# Reviewing a nanobody interface on a Sphingomonas HicA toxin

This site asks a binder to handle several kinds of chemistry at once. Basic side chains, small hydroxyl groups and exposed backbone lie among modest nonpolar patches, and any polar group that the binder covers needs a partner to replace the water it loses. The target is a HicA family toxin from a Sphingomonas type II toxin-antitoxin system, and the binder is a 123-residue nanobody. Nothing here is measured: every structure and every outcome is a computed prediction.

Target sequence: MVQGYTAQVKAILREHGCSFVRPGKGDHEVWSCPNVTRPVVVDGKIMSRHIANEVFKQAKIKARF

Starting nanobody: QVKLEESGGGSVQAGGSLRLSCAASGHTRRYAVWGWFRQVPGKEREGVARILRANGNTWYADSVRDRFTISQDNAKNTVYLQMNSLKLEDTAIYYCTLINVGYTDDEPPETVWGQGTQVTVSS

This is the structural model for those sequences.
Amino acid sequence: MVQGYTAQVKAILREHGCSFVRPGKGDHEVWSCPNVTRPVVVDGKIMSRHIANEVFKQAKIKARF
Amino acid sequence: QVKLEESGGGSVQAGGSLRLSCAASGHTRRYAVWGWFRQVPGKEREGVARILRANGNTWYADSVRDRFTISQDNAKNTVYLQMNSLKLEDTAIYYCTLINVGYTDDEPPETVWGQGTQVTVSS
């Protein structure tokens, strides 16, 4: 993957009802997903398929790259 | 130290309506997230509806979309769930949640659950 996974991760999160809550330090963002109570952290540059898939696990979303 | 108090549950015939309320005793933060979950015994808890305090953005589970409405009254630190056109499958324990998302990364979020209120829908 030439450009990393961040845009695709956010698109999938939005499809599953997640929403941006606030920025964090650096370039990461804090998100809320409807089937978990813990905020979900989205790194501004997700370069690893495994890191992208871990976001979906945090959100309890059945998706993977 | 926020506590949640749920009310409005009970029994109703199919096709009827109920309104759940959940009041927070304590500070709700700008970035707080209100939610309603439900649980049928023996099954996993599922999200029903969610509203972001800061901007009013809402989400609903597909099974309740167009029948349930989440709303908030920030002056009263209260979230509501209006449940219309109730079905037998809506029978569950309903839990209110509040996630006080920290203002900064150094401030951990607080997650608070209500005690749960039973909603029973009968034919």

Numbering runs sequentially along each chain, without an antibody numbering scheme. In the starting model, the binder's CDR3 reaches the target's Arg22, Lys25 and His28, while CDR1 lies against target Val21, Arg22 and Ser32. CDR2 meets target Gly17, Ser19, Ser32 and Pro34. The framework and the ends of CDR3 cover the target loop from Asn35 to Pro39.

All edits are in the binder. Each mutant is built on the running best, initially the starting nanobody, and compared with it.

## Mutant 1

If the binder undergoes Arg50Gln/Ile99Glu/Tyr103Gln/Asp105Tyr, its complex with the target is predicted to form far less readily. No reliable pose emerges, so only the old contacts offer clues. In CDR3, Asp105 forms a salt bridge with target Arg22 and hydrogen bonds with His28 and the Lys25 backbone, a network that bulky, neutral tyrosine is unlikely to reproduce. The edits also remove the hydrogen-bonding guanidinium of Arg50 in CDR2 and put a charge where Ile99 rests on target Thr37 and Pro39.

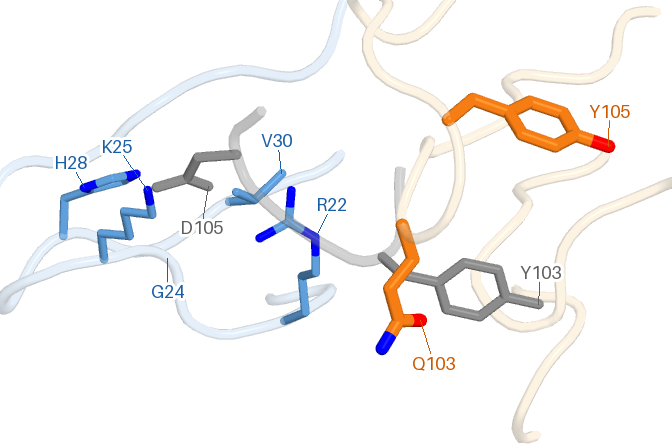
Asp105Tyr and Tyr103Gln laid onto the earlier pose near target Arg22, Lys25 and His28, with old side chains gray, new ones orange and target residues blue. The close-ups each come from a single predicted structure, whose polar contacts are dashed; a bond that most other predictions lack is treated as absent in the text.

## Mutant 2

The Val33Thr/Asn57Thr/Asp105Asn/Asp106Asn variant is expected to engage the target less strongly than the running best, and its placement is uncertain. Asparagine keeps the shape of aspartate without the charge, so the salt bridges from binder Asp105 to target Arg22 and from Asp106 to Lys25 cannot survive. That is a plausible cause, although the threonines also alter contacts with target Ser32 and Ser19.

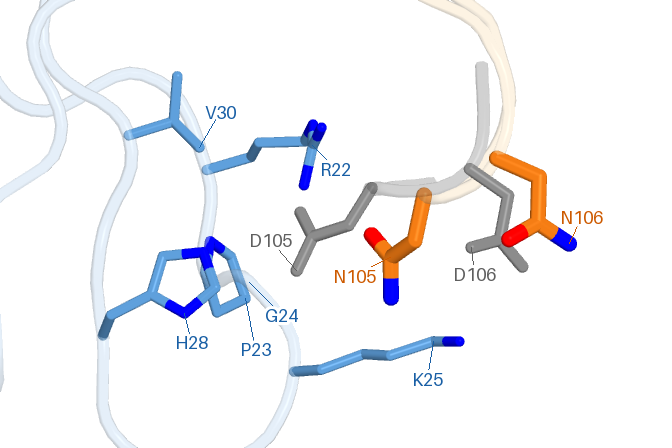
Asp105Asn and Asp106Asn laid onto the earlier pose beside target Arg22, Lys25 and His28.

## Mutant 3

For Val33Leu/Arg50Tyr/Asn57Asp/Asp105Gln, the computed result is a large loss of binding relative to the running best, with no settled pose. Binder Arg50 donates hydrogen bonds to target Ser19 and the backbone of Gly17 and Ser32, and a tyrosine hydroxyl can hardly serve all these acceptors. Position 105 loses its charge too, so the blame cannot be assigned.

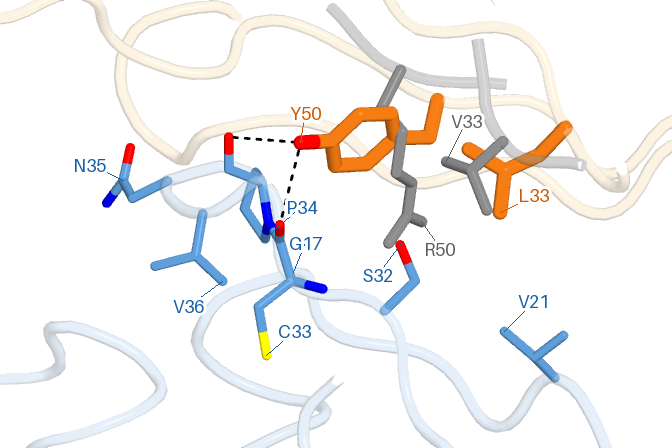
Arg50Tyr and Val33Leu near target Gly17, Val21, Ser32 and Pro34.

## Mutant 4

According to the structural model, Tyr31Phe/Asn57Thr/Ile99Val/Pro109Met decreases binding and leaves the docking unresolved. Binder Tyr31, in CDR1, lies against target Val21 and Arg22, while Ile99 and Pro109 share target Pro39. Shortening the isoleucine may loosen that packing, and threonine at 57 may not reach target Ser19 as asparagine does.

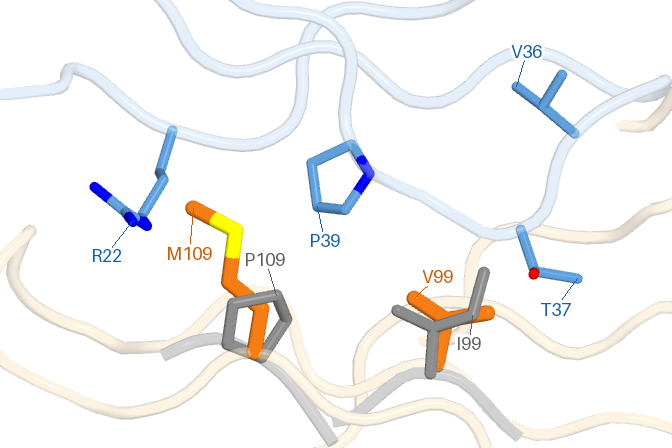
Pro109Met and Ile99Val near target Thr37 and Pro39.

## Mutant 5

As for Thr97Ser/Gly102Arg/Thr104Asn/Thr111Leu, all in CDR3, the binder is predicted to bind much worse, without a dependable pose. Gly102 and Thr104 hydrogen bond to target Arg22 through their backbone, so these contacts depend on loop shape. Replacing glycine could disturb that shape, and it brings a positive charge close to Arg22. Leucine also adds bulk where Thr111 meets target Thr37.

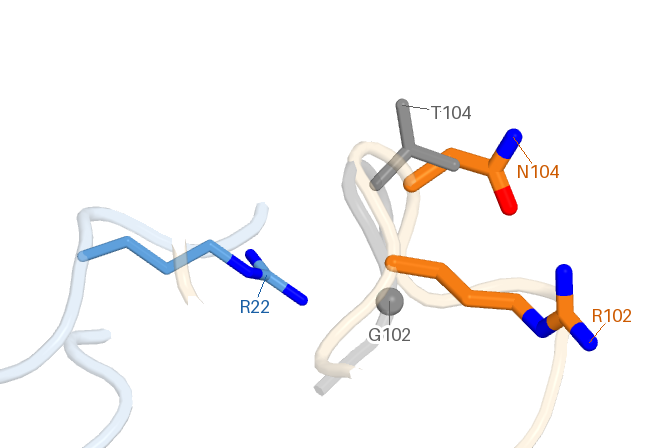
Gly102Arg and Thr104Asn beside target Arg22.

## Mutant 6

If the binder undergoes Asp105Leu/Asp106Asn, the model expects the complex to form less readily and cannot place it with confidence. Only the acidic pair facing target Arg22 and Lys25 changes, which makes this more direct evidence that the pair matters. Leucine offers neither charge nor hydrogen bonding, though its share of the loss cannot be separated from that of Asn106.

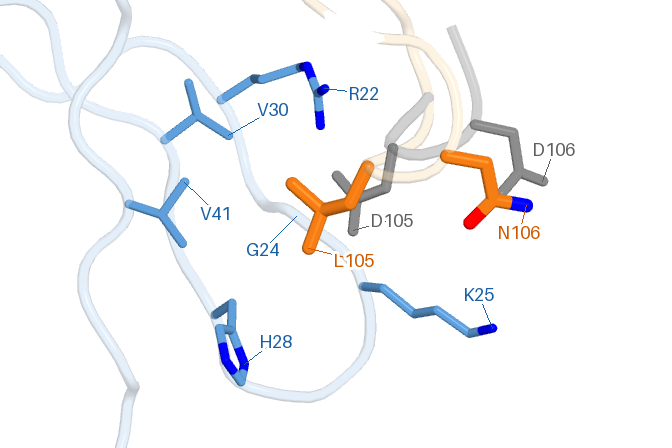
Asp105Leu and Asp106Asn near target Arg22, Lys25 and His28.

## Mutant 7

The Val33Ile/Leu52Phe/Tyr103Glu/Pro109Asp variant is predicted to engage the target more strongly than the running best, and all its edits carry forward. In CDR2, Phe52 lies against target Ser19, which leucine only grazes. Binder Arg50 gains packing on target Ser32, Cys33 and Pro34, although both it and Asn57 lose their hydrogen bonds to Ser19.

Ile33 makes lighter contact than valine, Glu103 brushes target Arg22 as tyrosine does, and Asp109 keeps the contact with Pro39. The broader aromatic surface and the extra negative charge near a basic target could both help, but neither is isolated.

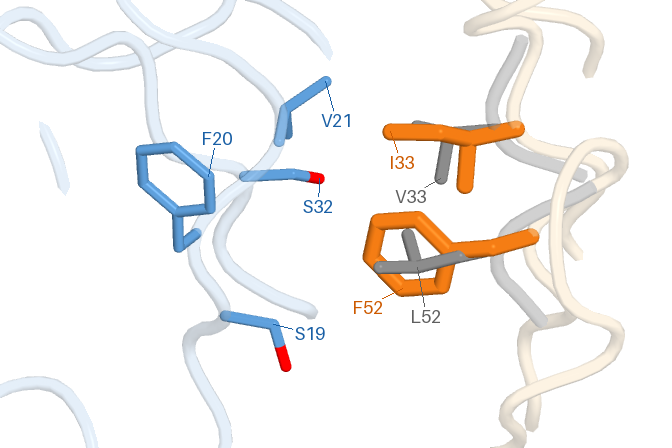
Leu52Phe and Val33Ile near target Ser19, Val21 and Ser32.

## Mutant 8

For Trp59Phe/Asp109Glu, the prediction is a large loss of binding relative to the running best, with no credible pose. Both edits look conservative. However, the indole of binder Trp59 in CDR2 spans target Gly17 and Pro34, and a smaller ring may not cover both. The longer acid at 109 may also sit poorly against target Pro39.

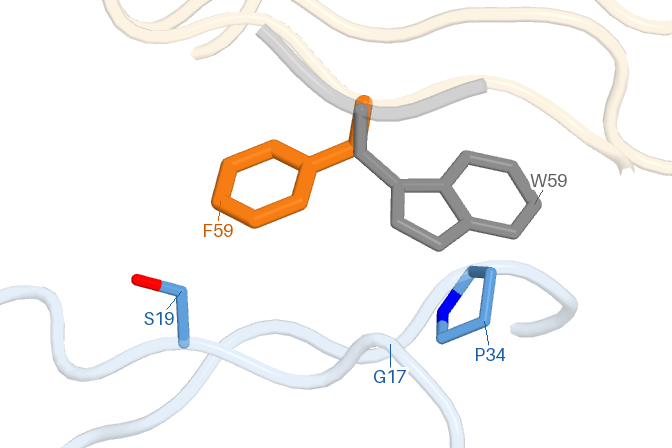
Trp59Phe near target Gly17, Ser19 and Pro34.

## Mutant 9

According to the model, Arg50Tyr/Glu103Gln/Asp106Gln/Thr111Leu sharply decreases binding and yields no trustworthy arrangement. Binder Arg50 now hydrogen bonds to target Gly17 and Ser32 while lying along Ser32 to Pro34, a role that a rigid ring probably fills badly. The glutamines also remove negative charge, including the partner of target Lys25.

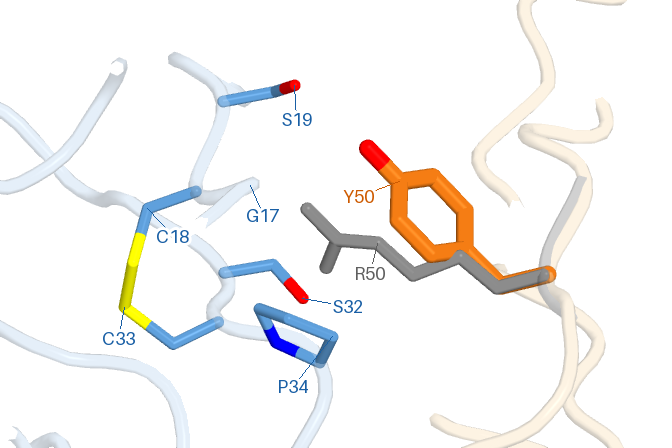
Arg50Tyr laid onto the earlier pose among target Gly17, Ser19, Ser32 and Pro34.

## Mutant 10

As for Tyr31Leu/Arg50His/Thr97Ser/Asp105Ser, the binder ends up binding far worse in the prediction, and its position is undetermined. Every replacement is smaller than the original. Histidine probably falls short of the target backbone that Arg50 reaches, serine cannot form the salt bridge to target Arg22, and leucine gives up the ring over Val21.

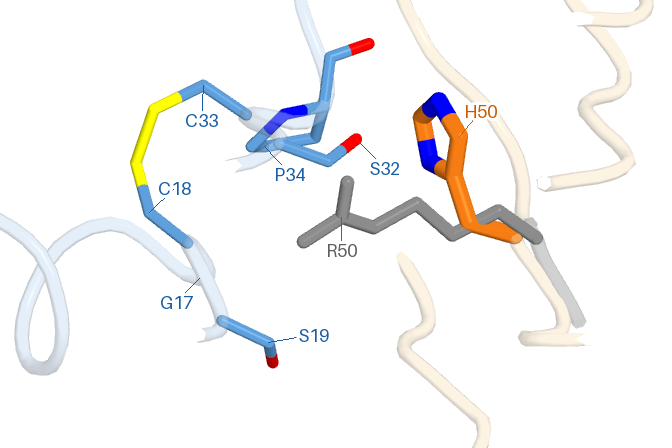
Arg50His near target Gly17, Ser32 and Pro34.

## Mutant 11

If the binder undergoes Gly102Gln/Glu103Asp/Thr104Tyr/Thr111His, the complex is expected to form much less readily, and no pose is well supported. Larger side chains at 102 and 104 may distort the stretch of backbone that holds target Arg22. Histidine also puts a ring against target Thr37, where threonine is compact.

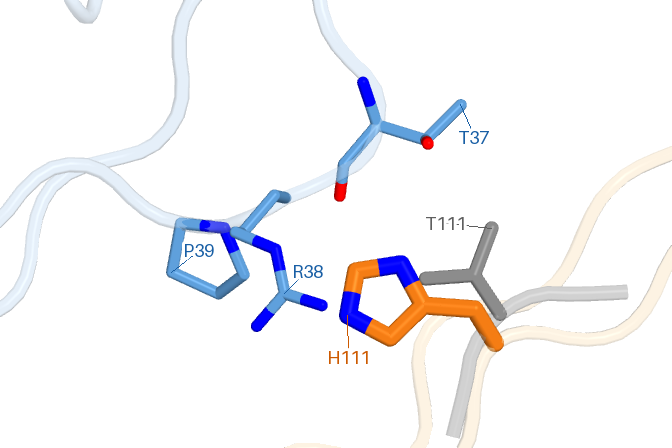
Thr111His beside target Thr37, Arg38 and Pro39.

## Mutant 12

In the model, the Ala54Asp/Gly56Asp variant engages the target more strongly and becomes the running best. Neither CDR2 position makes lasting contact before or after the edit. Elsewhere, binder Phe52 extends its packing to target Val21, and Arg50 loses its contacts with Ser32. These shifts do not clearly explain the gain, which may reflect long-range attraction to the basic target or a change in loop shape.

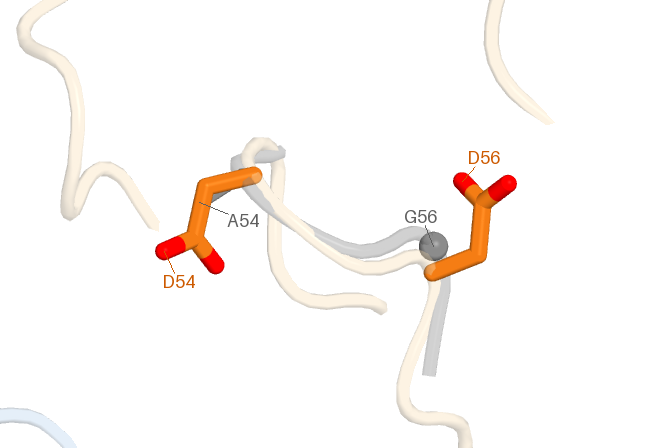
Ala54Asp and Gly56Asp, with no target residue close enough to be drawn.

## Mutant 13

For Val101Gly/Gly102Ser/Asp109Glu/Thr111Asn, the computed outcome is a large loss of binding relative to the running best, with the docking left in doubt. Glycine at 101 removes the side chain that meets target Val21 and may loosen CDR3. The other edits disturb positions facing target Arg22, Pro39 and Thr37. Asp109Glu also appears in mutant 8, making it suspect, though it is never tested alone.

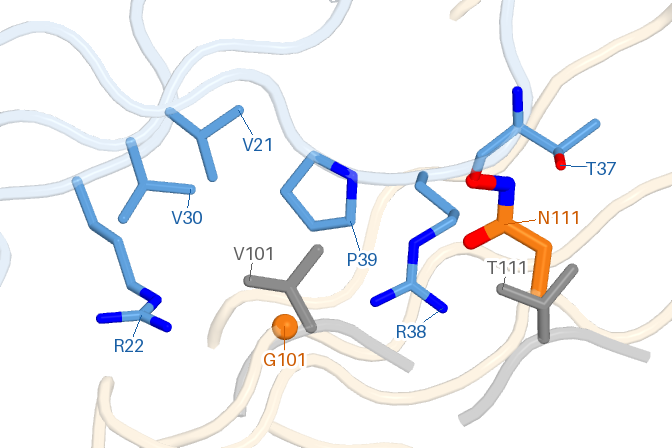
Val101Gly and Thr111Asn near target Val21, Val30 and Thr37.

## Mutant 14

According to the structural model, Phe52Asn/Asp106Trp greatly decreases binding. Asn52 hydrogen bonds to target Ser19 but gives up the ring's packing across Ser19, Val21 and Ser32. Trp106 only skims target Lys25, where aspartate forms a salt bridge. The new hydrogen bond apparently cannot repay the combined loss of nonpolar contact and charge pairing.

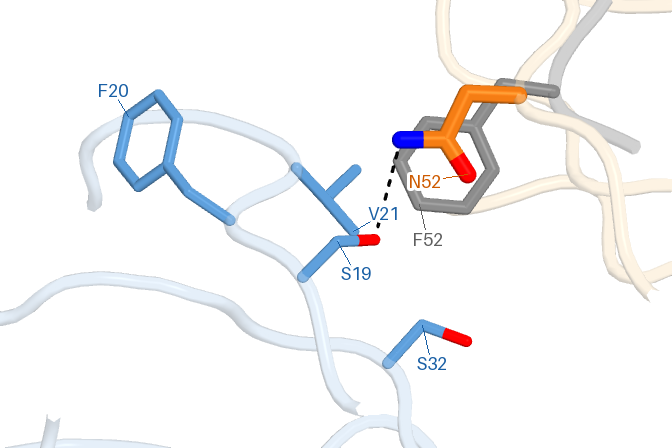
Phe52Asn near target Ser19, Val21 and Ser32.

## Mutant 15

As for Thr28Ile/Asn100Leu/Val101Ile/Thr111Ala, the binder is predicted to bind better, and this mutant becomes the running best. Ile101 keeps the contact with target Val21 and also reaches Val30, so its extra carbon plausibly fills out a hydrophobic patch. Ala111 still rests on target Thr37, while positions 28 and 100 have no persistent target contact. Binder Phe52 loses its packing on Ser32, as does Ile99 on Pro39. Ile101 is the most visible explanation, but the credit belongs to the set.

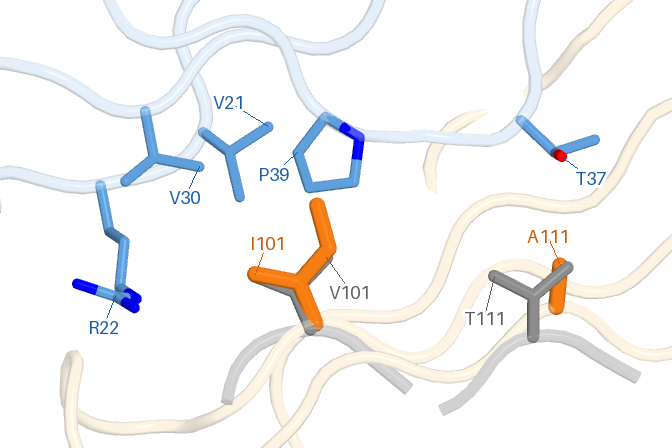
Val101Ile and Thr111Ala near target Val21, Val30 and Thr37.

## Mutant 16

If the binder undergoes Tyr31Leu/Arg50Trp/Ile99Thr/Asp105Glu, the complex is predicted to form far less readily, with no convincing pose. In the running best, Arg50 hydrogen bonds to the target's Gly17 backbone and, once more, to Ser19, which tryptophan is unlikely to match. Glutamate retains the charge at 105 but may overshoot the network around target Arg22 and His28. With packing at 31 and 99 also altered, this remains a guess.

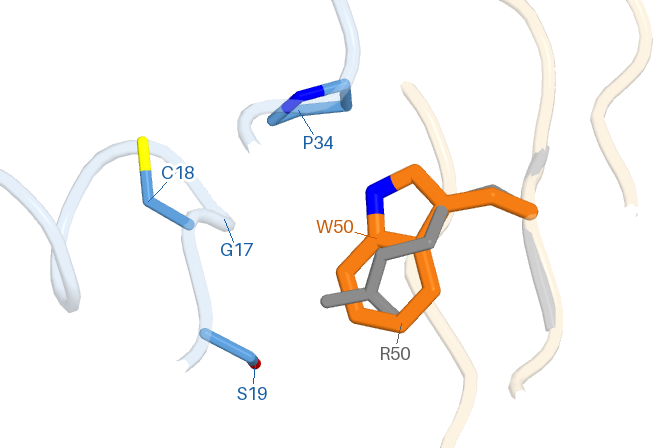
Arg50Trp laid onto the earlier pose near target Gly17, Ser19 and Pro34.

## Mutant 17

The Gly102Ser/Ala111Gln variant is expected to engage the target less strongly than the running best. Ser102 keeps the backbone hydrogen bond to target Arg22, Gln111 still lies against Thr37, and binder Ile101 gains contact with Pro39. The contacts therefore do not explain the loss. Strain at the former glycine or the cost of confining glutamine may contribute.

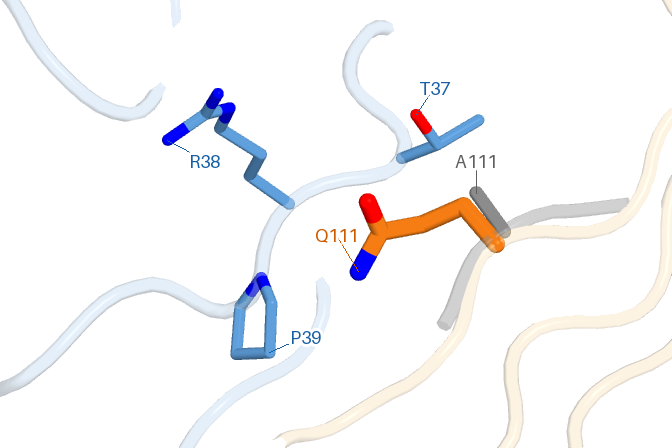
Ala111Gln beside target Thr37, Arg38 and Pro39.

## Mutant 18

For Ile99Leu/Pro108Glu/Glu110Ile/Ala111Thr, the prediction is a loss of binding relative to the running best. Yet Leu99 reaches target Pro39 as well as Thr37, and Thr111 adds a hydrogen bond to the Thr37 backbone. Positions 108 and 110 hold no regular contact in either form. The cost may lie within CDR3, perhaps in losing the proline's rigidity, and added contacts alone are a poor guide here.

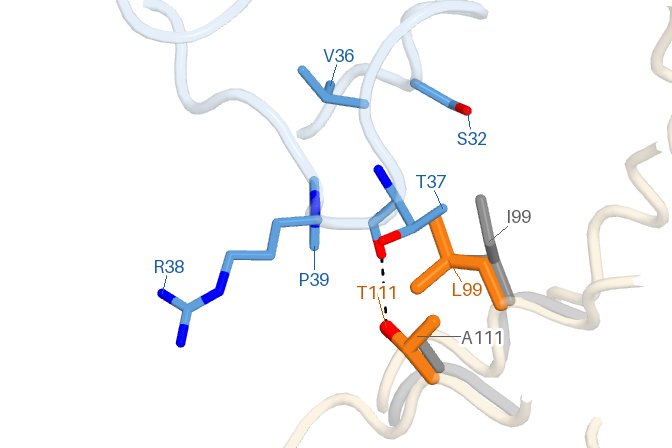
Ile99Leu and Ala111Thr near target Thr37 and Pro39.

## Mutant 19

According to the model, Tyr31Phe/Ile33Leu/Phe52Ala/Asn57Gln strongly decreases binding and leaves no reliable pose. Alanine removes the ring that covers target Ser19 and Val21, consistent with the loss when position 52 becomes asparagine. Glutamine may also misplace the amide with which binder Asn57 hydrogen bonds to Ser19, and the CDR1 edits could add to the effect.

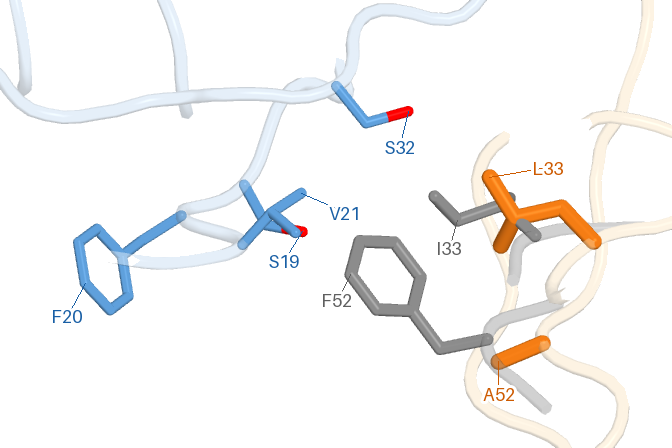
Phe52Ala and Ile33Leu near target Ser19, Val21 and Ser32.

## The resulting design

The overall best is mutant 15, which also carries the edits of mutants 7 and 12. Its predicted binding is far better than that of the starting nanobody, although the modelled interface is only moderately certain.

Final nanobody: QVKLEESGGGSVQAGGSLRLSCAASGHIRRYAIWGWFRQVPGKEREGVARIFRDNDNTWYADSVRDRFTISQDNAKNTVYLQMNSLKLEDTAIYYCTLILIGETDDEPDEAVWGQGTQVTVSS

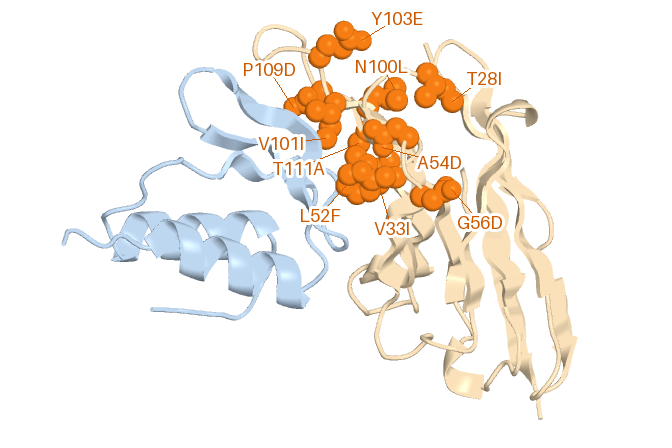
The whole final complex, with the target pale blue, the binder pale orange and side chains that differ from the start shown as orange spheres.

## What the target wants

The predictions favor an acidic CDR3, with Asp105 facing target Arg22 and His28, and Asp106 facing Lys25. Binder Gly102 and Thr104 add backbone hydrogen bonds to Arg22. In CDR2, the long donor Arg50 serves target Gly17 and Ser19, with Asn57 also bonding to Ser19. Every mutant that replaces one of these residues fares worse, though always with accompanying edits.

For packing, the predictions favor binder rings: Tyr31 on target Val21 and Arg22, Phe52 on Ser19 and Val21, and Trp59 on Gly17 and Pro34. Branched, nonpolar Ile101 suits target Val21 and Val30. Target Thr37 is covered by Ile99, a small Ala111 and framework Phe37 and Trp113, while the backbone of binder Gly47 holds target Asn35. These framework contacts are never varied.

Added acids at binder positions 54, 56, 103 and 109 accompany predicted gains without forming new salt bridges, so their role is less clear. The models argue against neutralizing the aspartate pair, replacing Arg50 or Gly102, shrinking the rings at 52 and 59, and adding bulk at 111.